This site asks a binder to cover a largely nonpolar helical surface while accommodating the acidic and basic side chains around it. The target was a YCII-related domain-containing protein from Propylenella binzhouense, and the binder was a 112-residue nanobody. All structures and binding effects here were computed, not measured.

Target sequence: MEIPVAELDVEKERARRAAEGMRLYMVFMEPREGAGDRSAIRGEHFAFVNALEHSGRLVAGGPLVDEASGKVLGRGVFILRGASLGEVEAIMREEPFHRNGFRDIVVHAWRLAEGELLSLLRDREPEA

Starting nanobody: EVQLVESGGGLVQAGGSLRLSCVASGITISDSVLAWYRQPPGNERDWVATILGRLTLYADSVKGRFTVSRDNAKNTLYLQMNSLEPEDTATYYCWDARNNIWGQGTLVTVSS

Structure prediction before any mutation:
């Protein structure tokens, strides 16, 4: 039996999402106009990404893609674990494309509050 | 020409400590993305740690026991290994990400 939407307790739903959500960090990366060819440091960029992944900090990541052409846009998104916004900002300050002036970054504290990804990450977490 | 030379390996008892060195030439380690890897006998190379700028990241298996540092004046990267376990037995390699250059490795054997 389904409960009609008008019977939902909105404040209770908000509280549930705040209590059960997971604090993550969303990172947006944009190429700097006029920055030139970054191919020389691509290996260092992948070493950075691999280190984030193997250390358990990288939840998801990848480039944005132009739908019509399938072309990679030079823009990207990471979703990271971290103790604080400041910690994640300090980590991303060292990202090789950003550090060498090819890319700008913005980091947001993000509450993963609903959806299939939340369930999957909850299942993988150690007891803490 | 980029060269990396590891040293400091040897035989140590479980619970002991050891410090590995990686001397670099042809690059400046303060400007480099450098990593430590290890290859246990009969196995593939496993990532241990990466240092770039002020950031150091560690594999879960060594976190809290191993520390990476560098001495810019000596152009040398270090791996301080504490609370060693027999599972840490491996040849340890230094790696430069930009040039994809490996050192020759230094053997660490941890006996029980």
């Amino acid at each position: 039996m389904e409960i009609p939407v008008a019977e939902l307790d909105v404040e209770k739903e908000r509280a549930r999402r705040a209590a059960e959500g997971m604090r993550l960090y969303m990172v947006f990366m944009e190429p700097r106009e006029g920055a030139g060819d970054r191919s020389a440091i691509r290996g260092e960029h992948f070493a950075f990404v691999n280190a984030l992944e193997h250390s358990g900090r990288l939840v998801a990541g990848g480039p944005l893609v132009d739908e019509a052409s399938g072309k990679v846009l030079g823009r990207g998104v990471f979703i990271l674990r971290g103790a604080s916004l400041g910690e994640v900002e300090a980590i991303m300050r060292e990202e090789p494309f950003h550090r060498n002036g090819f890319r700008d970054i913005v980091v947001h504290a993000w509450r993963l509050a609903e959806g299939e990804l939340l369930s999957l990450l909850r299942d993988r977490e150690p007891e803490a | 020409e980029v060269q990396l030379v590891e040293s400091g390996g040897g035989l140590v008892q479980a619970g002991g400590s050891l410090r590995l060195s990686c001397v670099a030439s042809g690059i400046t380690i303060s400007d480099s993305v450098l990593a430590w890897y290890r290859q246990p006998p009969g196995n593939e190379r496993d990532w241990v740690a990466t240092i770039l700028g002020r950031l150091t990241l560690y594999a879960d298996s060594v976190k809290g026991r191993f520390t990476v540092s560098r001495d810019n004046a000596k152009n040398t990267l270090y791996l301080q290994m504490n609370s060693l376990e027999p599972e840490d037995t491996a040849t340890y390699y230094c790696w430069d990400a930009r040039n994809n250059i490996w050192g020759q490795g230094t053997l660490v054997t941890v006996s029980s």

Numbering runs sequentially along each chain and follows no antibody scheme. At the start, the binder's CDR2 residues T50, L52, L55 and L57 covered the patch around target F48 and A51, with framework W47 alongside. CDR3 placed W95 against target A47, while binder V33, A97 and R98 gathered around target E44, the arginine forming a salt bridge. Each candidate was made from the current lead, meaning the best design up to that point.

## Candidate 1: L52Q

The predicted binding call for L52Q was a gain. Leucine had rested against target F48, E94 and P96. Glutamine kept F48 and E94 but left P96, and binder L57 picked up target S55. An amide may have been a better neighbor for the charged E94 than a hydrocarbon was. This became the current lead.

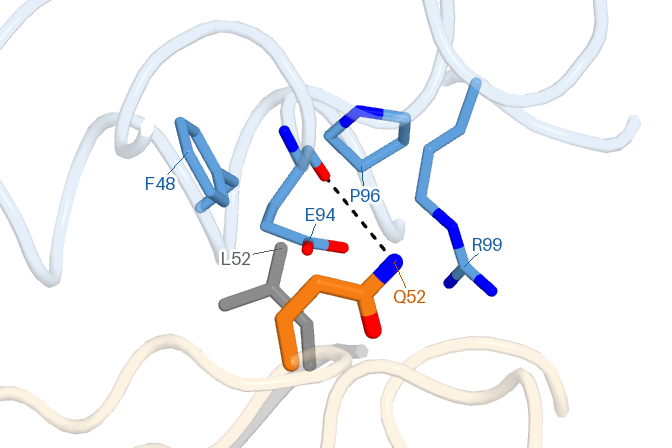
The L52Q swap, with the old side chain in gray, the new one in orange, and target F48, E94, P96 and R99 in blue. Dashes in these pictures mark polar contacts in a single prediction; the text counts only contacts that most of the models share.

## Candidate 2: L57I

For the L57I variant, the computed verdict was an impaired binder. Isoleucine still met target A51 and L52 but no longer reached S55. The two side chains are similarly hydrophobic, so the cost probably came from shape, since isoleucine branches closer to the backbone. Leucine stayed.

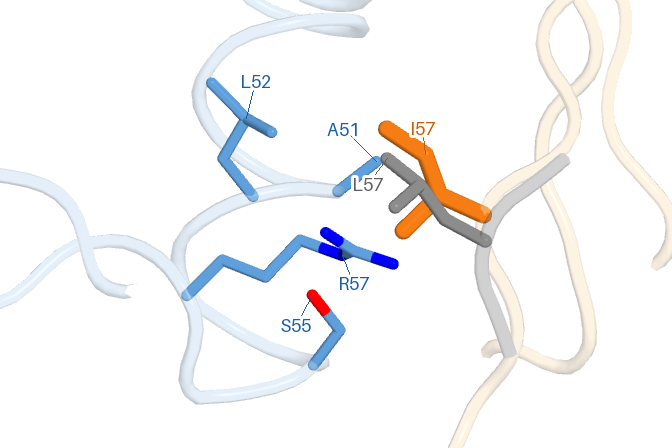
L57I beside target A51, L52, S55 and R57.

## Candidate 3: T50Y

With T50Y, the complex was predicted to be more stable. Threonine had reached only target A51, whereas tyrosine spread across A47, F48 and A51. Small alanines beside a phenylalanine make a natural seat for an aromatic ring. That coverage apparently outweighed losses elsewhere: binder V33's backbone hydrogen bond to target E44, binder Q52's contact with target F48, and binder L57's with target L52. The swap was carried forward.

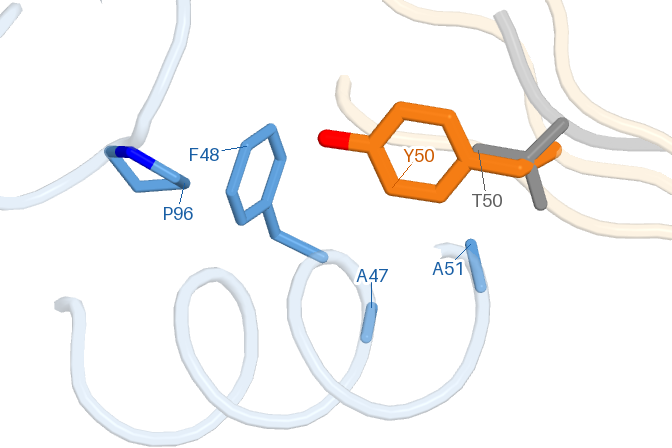
T50Y with target A47, F48, A51 and P96.

## Candidate 4: Q52K, L55T and R98Y

Together, Q52K, L55T and R98Y gave a large predicted loss, and the binder could not be placed reliably. In the current lead, binder Q52 had grazed target E94 and R99, L55 had covered target F48, I91 and E94, and R98 had paired with target E44. Giving up nonpolar bulk or the charge pair could each have hurt, but no single swap could be blamed. None was kept.

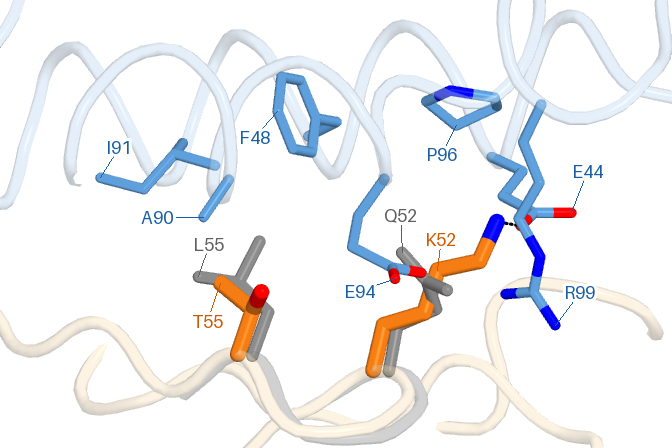
Q52K and L55T among target residues including F48, I91, E94 and R99.

## Candidate 5: Y58T, A97T and R98K

The variant carrying Y58T, A97T and R98K was modelled as a severely impaired binder and was dropped. Position 58 stayed marginal, T97 added target A47 to its E44 contact, and K98 touched E44 without the salt bridge. Binder W95 lost target A47, while binder D60 gained target S55. Keeping a positive charge had not preserved the ion pair here, though the combined swaps left the cause of the decline open.

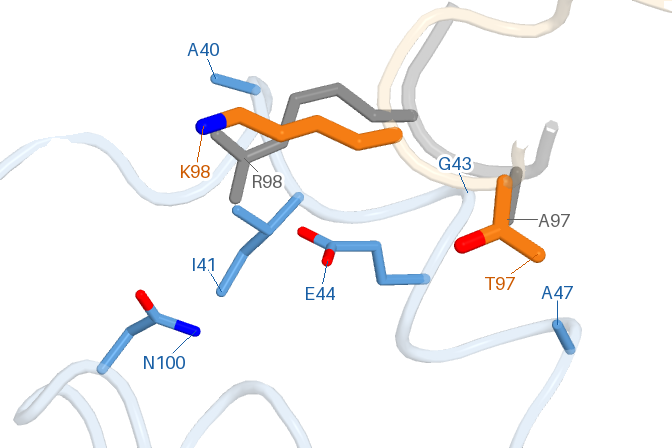
A97T and R98K near target I41, G43, E44 and A47.

## Candidate 6: L57E, W95M and R98H

Once the binder acquired L57E, W95M and R98H, the complex was expected to be far less stable. No dependable arrangement emerged, leaving only the old contacts as clues. A charge replaced the leucine beside target A51 and R57, the ring on target A47 disappeared, and mostly neutral histidine replaced the partner of target E44. Any of these could have contributed, and the current lead stood.

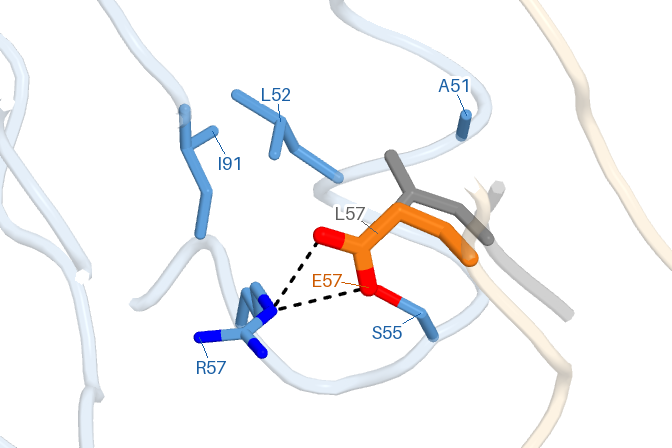
L57E with target A51, L52, S55, R57 and I91.

## Candidate 7: V33H

The computed call for V33H was a loss. Histidine kept valine's contact with target E44 and added P96, while binder L57 gained target L52 and S55. Those additions did not explain the result, though fitting a larger, polar ring here may have carried a cost. Valine was retained.

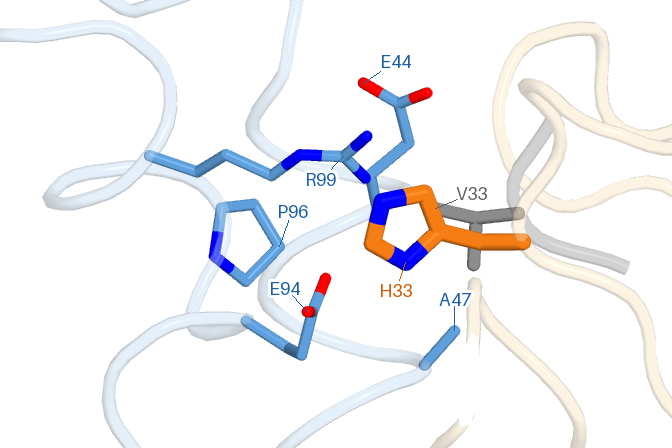
V33H near target E44, A47, E94, P96 and R99.

## Candidate 8: V33L

V33L produced a weaker predicted binder and was set aside. Leucine touched target A47 as well as the original partner, E44. Since both a polar and a nonpolar enlargement had fared worse, valine's compact shape seemed to matter more than extra reach.

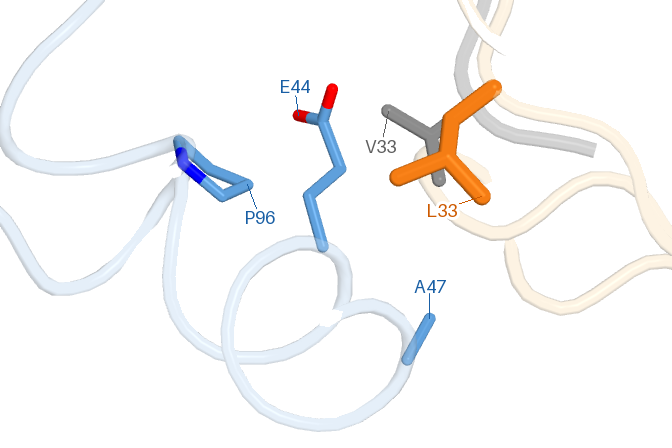
V33L alongside target E44, A47 and P96.

## Candidate 9: R98M

With R98M, the modelled complex was far less stable. Methionine lay against target E44 as arginine had, but could not form the salt bridge. No other contact changed, making this the cleanest evidence that the charge pair mattered and that a long side chain alone could not replace it. Arginine stayed.

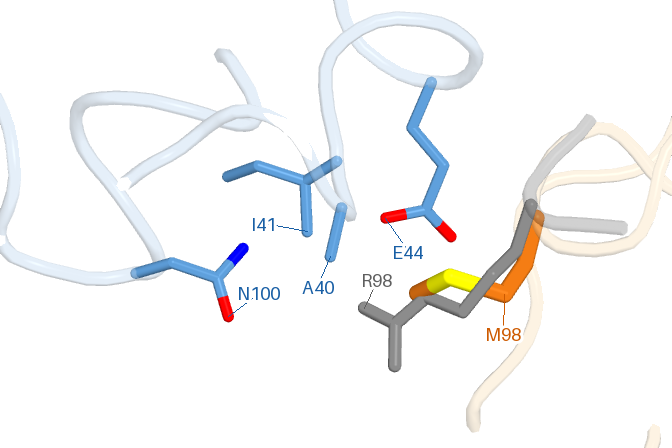
R98M with target A40, I41, E44 and N100.

## Candidate 10: A97F

A97F came out as a large loss in predicted binding and was discarded. Alanine had sat directly against target E44, while the phenylalanine variant yielded no trustworthy complex. A bulky ring probably could not fit there without disturbing the neighboring CDR3 contacts.

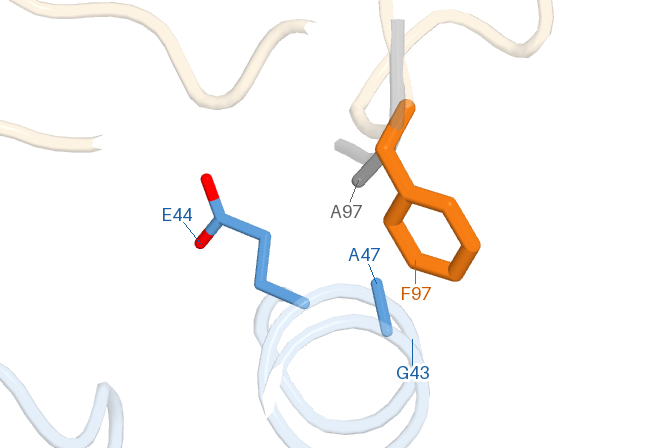
A97F beside target G43, E44 and A47.

## Candidate 11: R98I

For R98I, the computed verdict was a much poorer binder. Its placement was too uncertain to assign contacts. Isoleucine has neither arginine's reach nor its charge, so the result again fitted a need for the salt bridge to target E44. The current lead was unchanged.

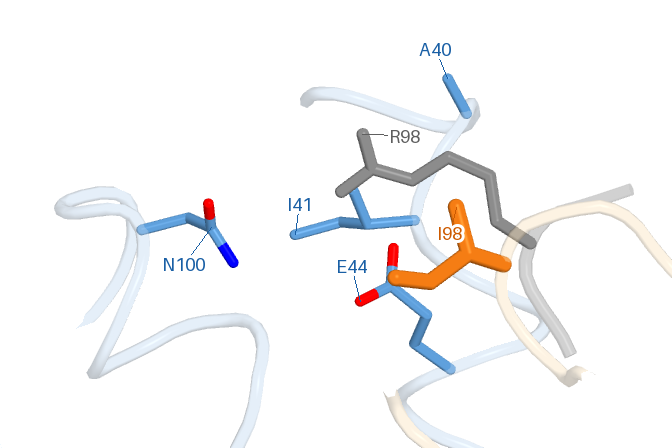
R98I near target A40, I41, E44 and N100.

## Candidate 12: Q52T

Given Q52T, the complex was expected to be less stable. Glutamine by now only brushed target E94 and R99, whereas threonine made a hydrogen bond to R99. The contacts alone did not account for the decline, although an exposed hydrogen bond often earns little because it replaces bonds to water. The swap was not kept.

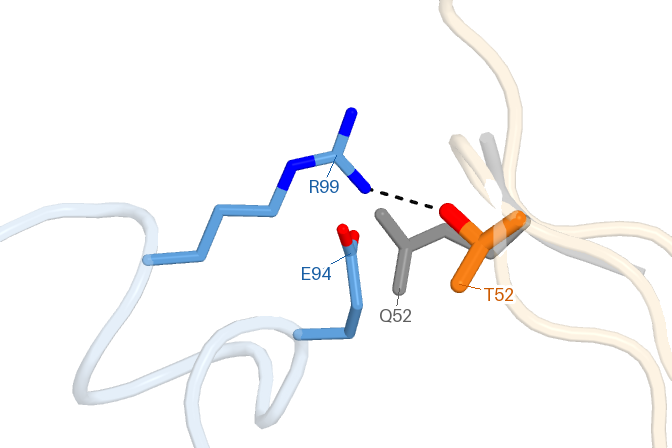
Q52T with target E94 and R99.

## Candidate 13: Y58W

The predicted call for Y58W was essentially no change. Both rings merely skimmed target H54 and S55, suggesting that this position contributed little directly. Binder K63 also came near the similarly charged target R57, with no evident net penalty. The current lead kept its tyrosine.

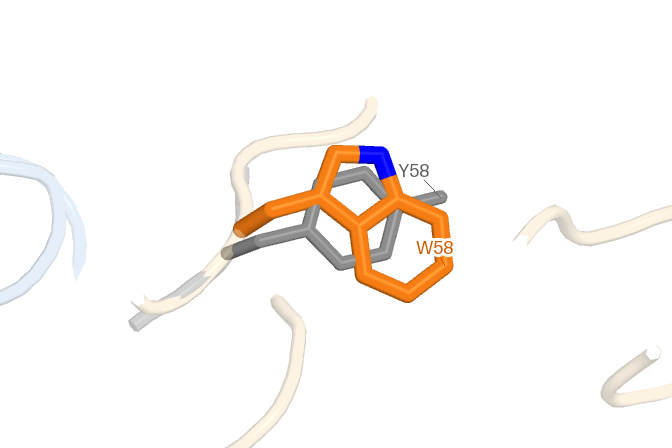
Y58W, with no target residue close enough to be drawn.

## Candidate 14: A97Q

The A97Q variant was modelled as an impaired binder. Glutamine added target G43 to alanine's contact with E44, but binder R98 lost its close packing against E44. As with phenylalanine, a larger residue here seemed to interfere with its surroundings, and alanine remained.

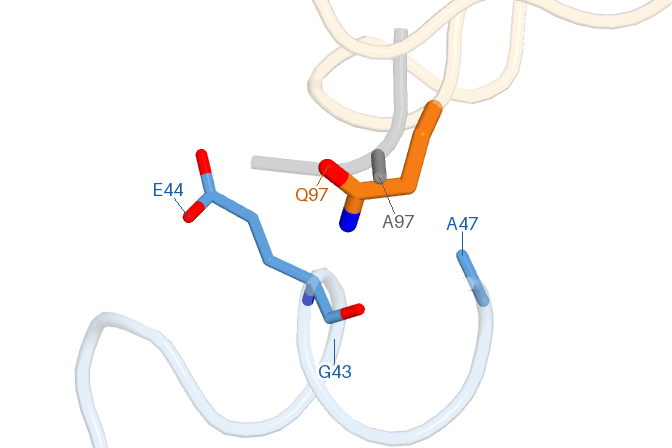
A97Q near target G43, E44 and A47.

## Candidate 15: Q52Y

With Q52Y, the complex was predicted to be more stable. In place of glutamine's glancing contacts with target E94 and R99, tyrosine lay against P96 and R99 and hydrogen-bonded to N100. Binder K63 also met target S55. The ring plausibly gave proline and arginine a broad surface to rest on, supplying the packing that threonine's hydrogen bond had come without. This became the current lead.

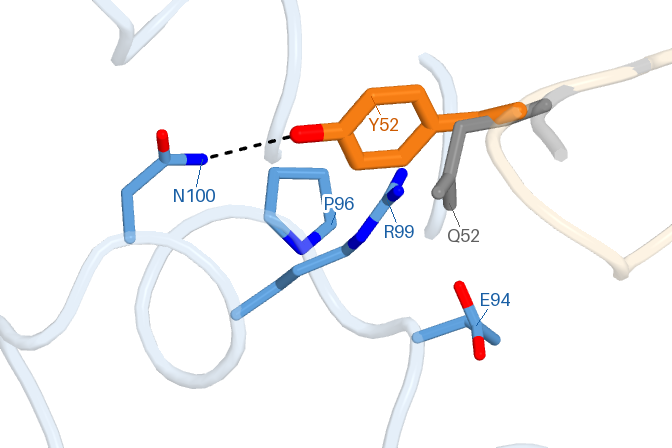
Q52Y among target E94, P96, R99 and N100.

## Candidate 16: S32H, G53Y and L57M

The computed call for S32H, G53Y and L57M together was a gain, and all three were carried forward. H32 just reached target E44, where serine had made no steady contact. Y53 settled against target R99, which glycine had only grazed. M57 kept leucine's contacts with target A51, L52 and R57 and added F48, perhaps thanks to its flexible, unbranched chain. Binder V33 regained its backbone hydrogen bond to target E44, while binder K63 lost its packing on target S55. The credit could not be divided among the swaps.

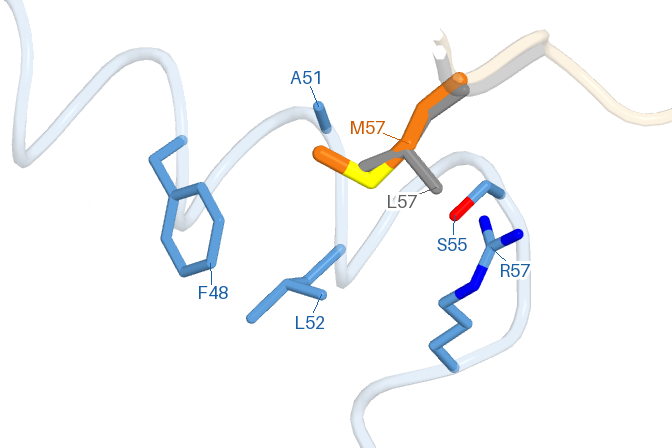
L57M with target F48, A51, L52, S55 and R57.

## Candidate 17: Y52R

For Y52R, the prediction was a severely impaired binder. Arginine still touched target R99, but brought positive charges together and gave up tyrosine's contact with P96 and hydrogen bond to N100. Binder R98 also lost target I41. Repulsion and lost contacts probably both contributed, and tyrosine stayed.

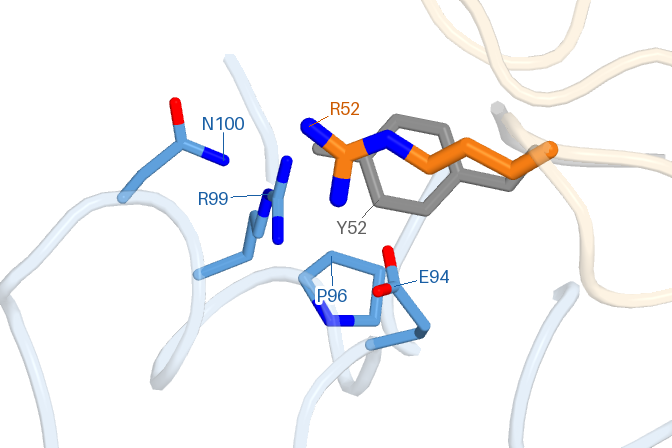
Y52R beside target E94, P96, R99 and N100.

## The final design and what the predictions favored

Candidate 16 was the best overall, with a confidently modelled interface and far better predicted binding than the start. It carried S32H, T50Y, L52Y (by way of glutamine), G53Y and L57M.

Final nanobody: EVQLVESGGGLVQAGGSLRLSCVASGITISDHVLAWYRQPPGNERDWVAYIYYRLTMYADSVKGRFTVSRDNAKNTLYLQMNSLEPEDTATYYCWDARNNIWGQGTLVTVSS

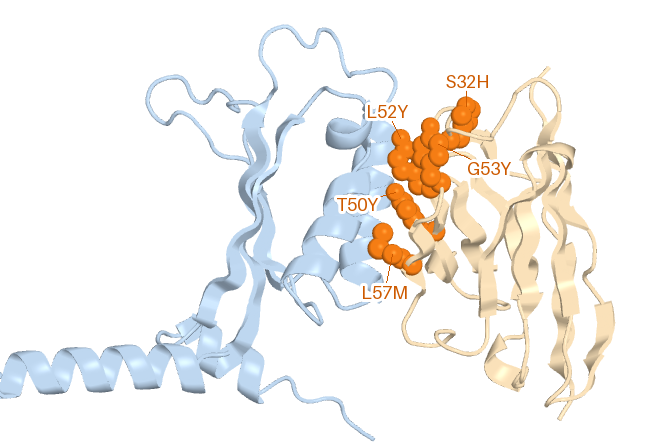
The whole final complex, with the target in pale blue, the binder in pale orange, and side chains that differ from the start as orange spheres.

Around target E44, the predictions favored arginine at binder position 98 for the salt bridge, supported by a small alanine at 97 and a compact valine at 33. Every candidate that replaced R98 fared far worse, and enlarging 33 or 97 hurt even when it added contacts.

Over the nonpolar patch, they favored tyrosine at binder position 50, spanning target A47, F48 and A51. Binder W47, L55, M57 and W95 completed that cover, though none of these was isolated by a single swap. Leucine or methionine suited position 57, while isoleucine did worse than leucine. Near target P96, R99 and N100, the preferred residue at binder position 52 was tyrosine, a neutral ring able to pack and hydrogen-bond, with Y53 alongside as a possible contributor.

The things to avoid, by these predictions, were losing the arginine paired with target E44, adding bulk beside it, and pointing a positive charge at target R99.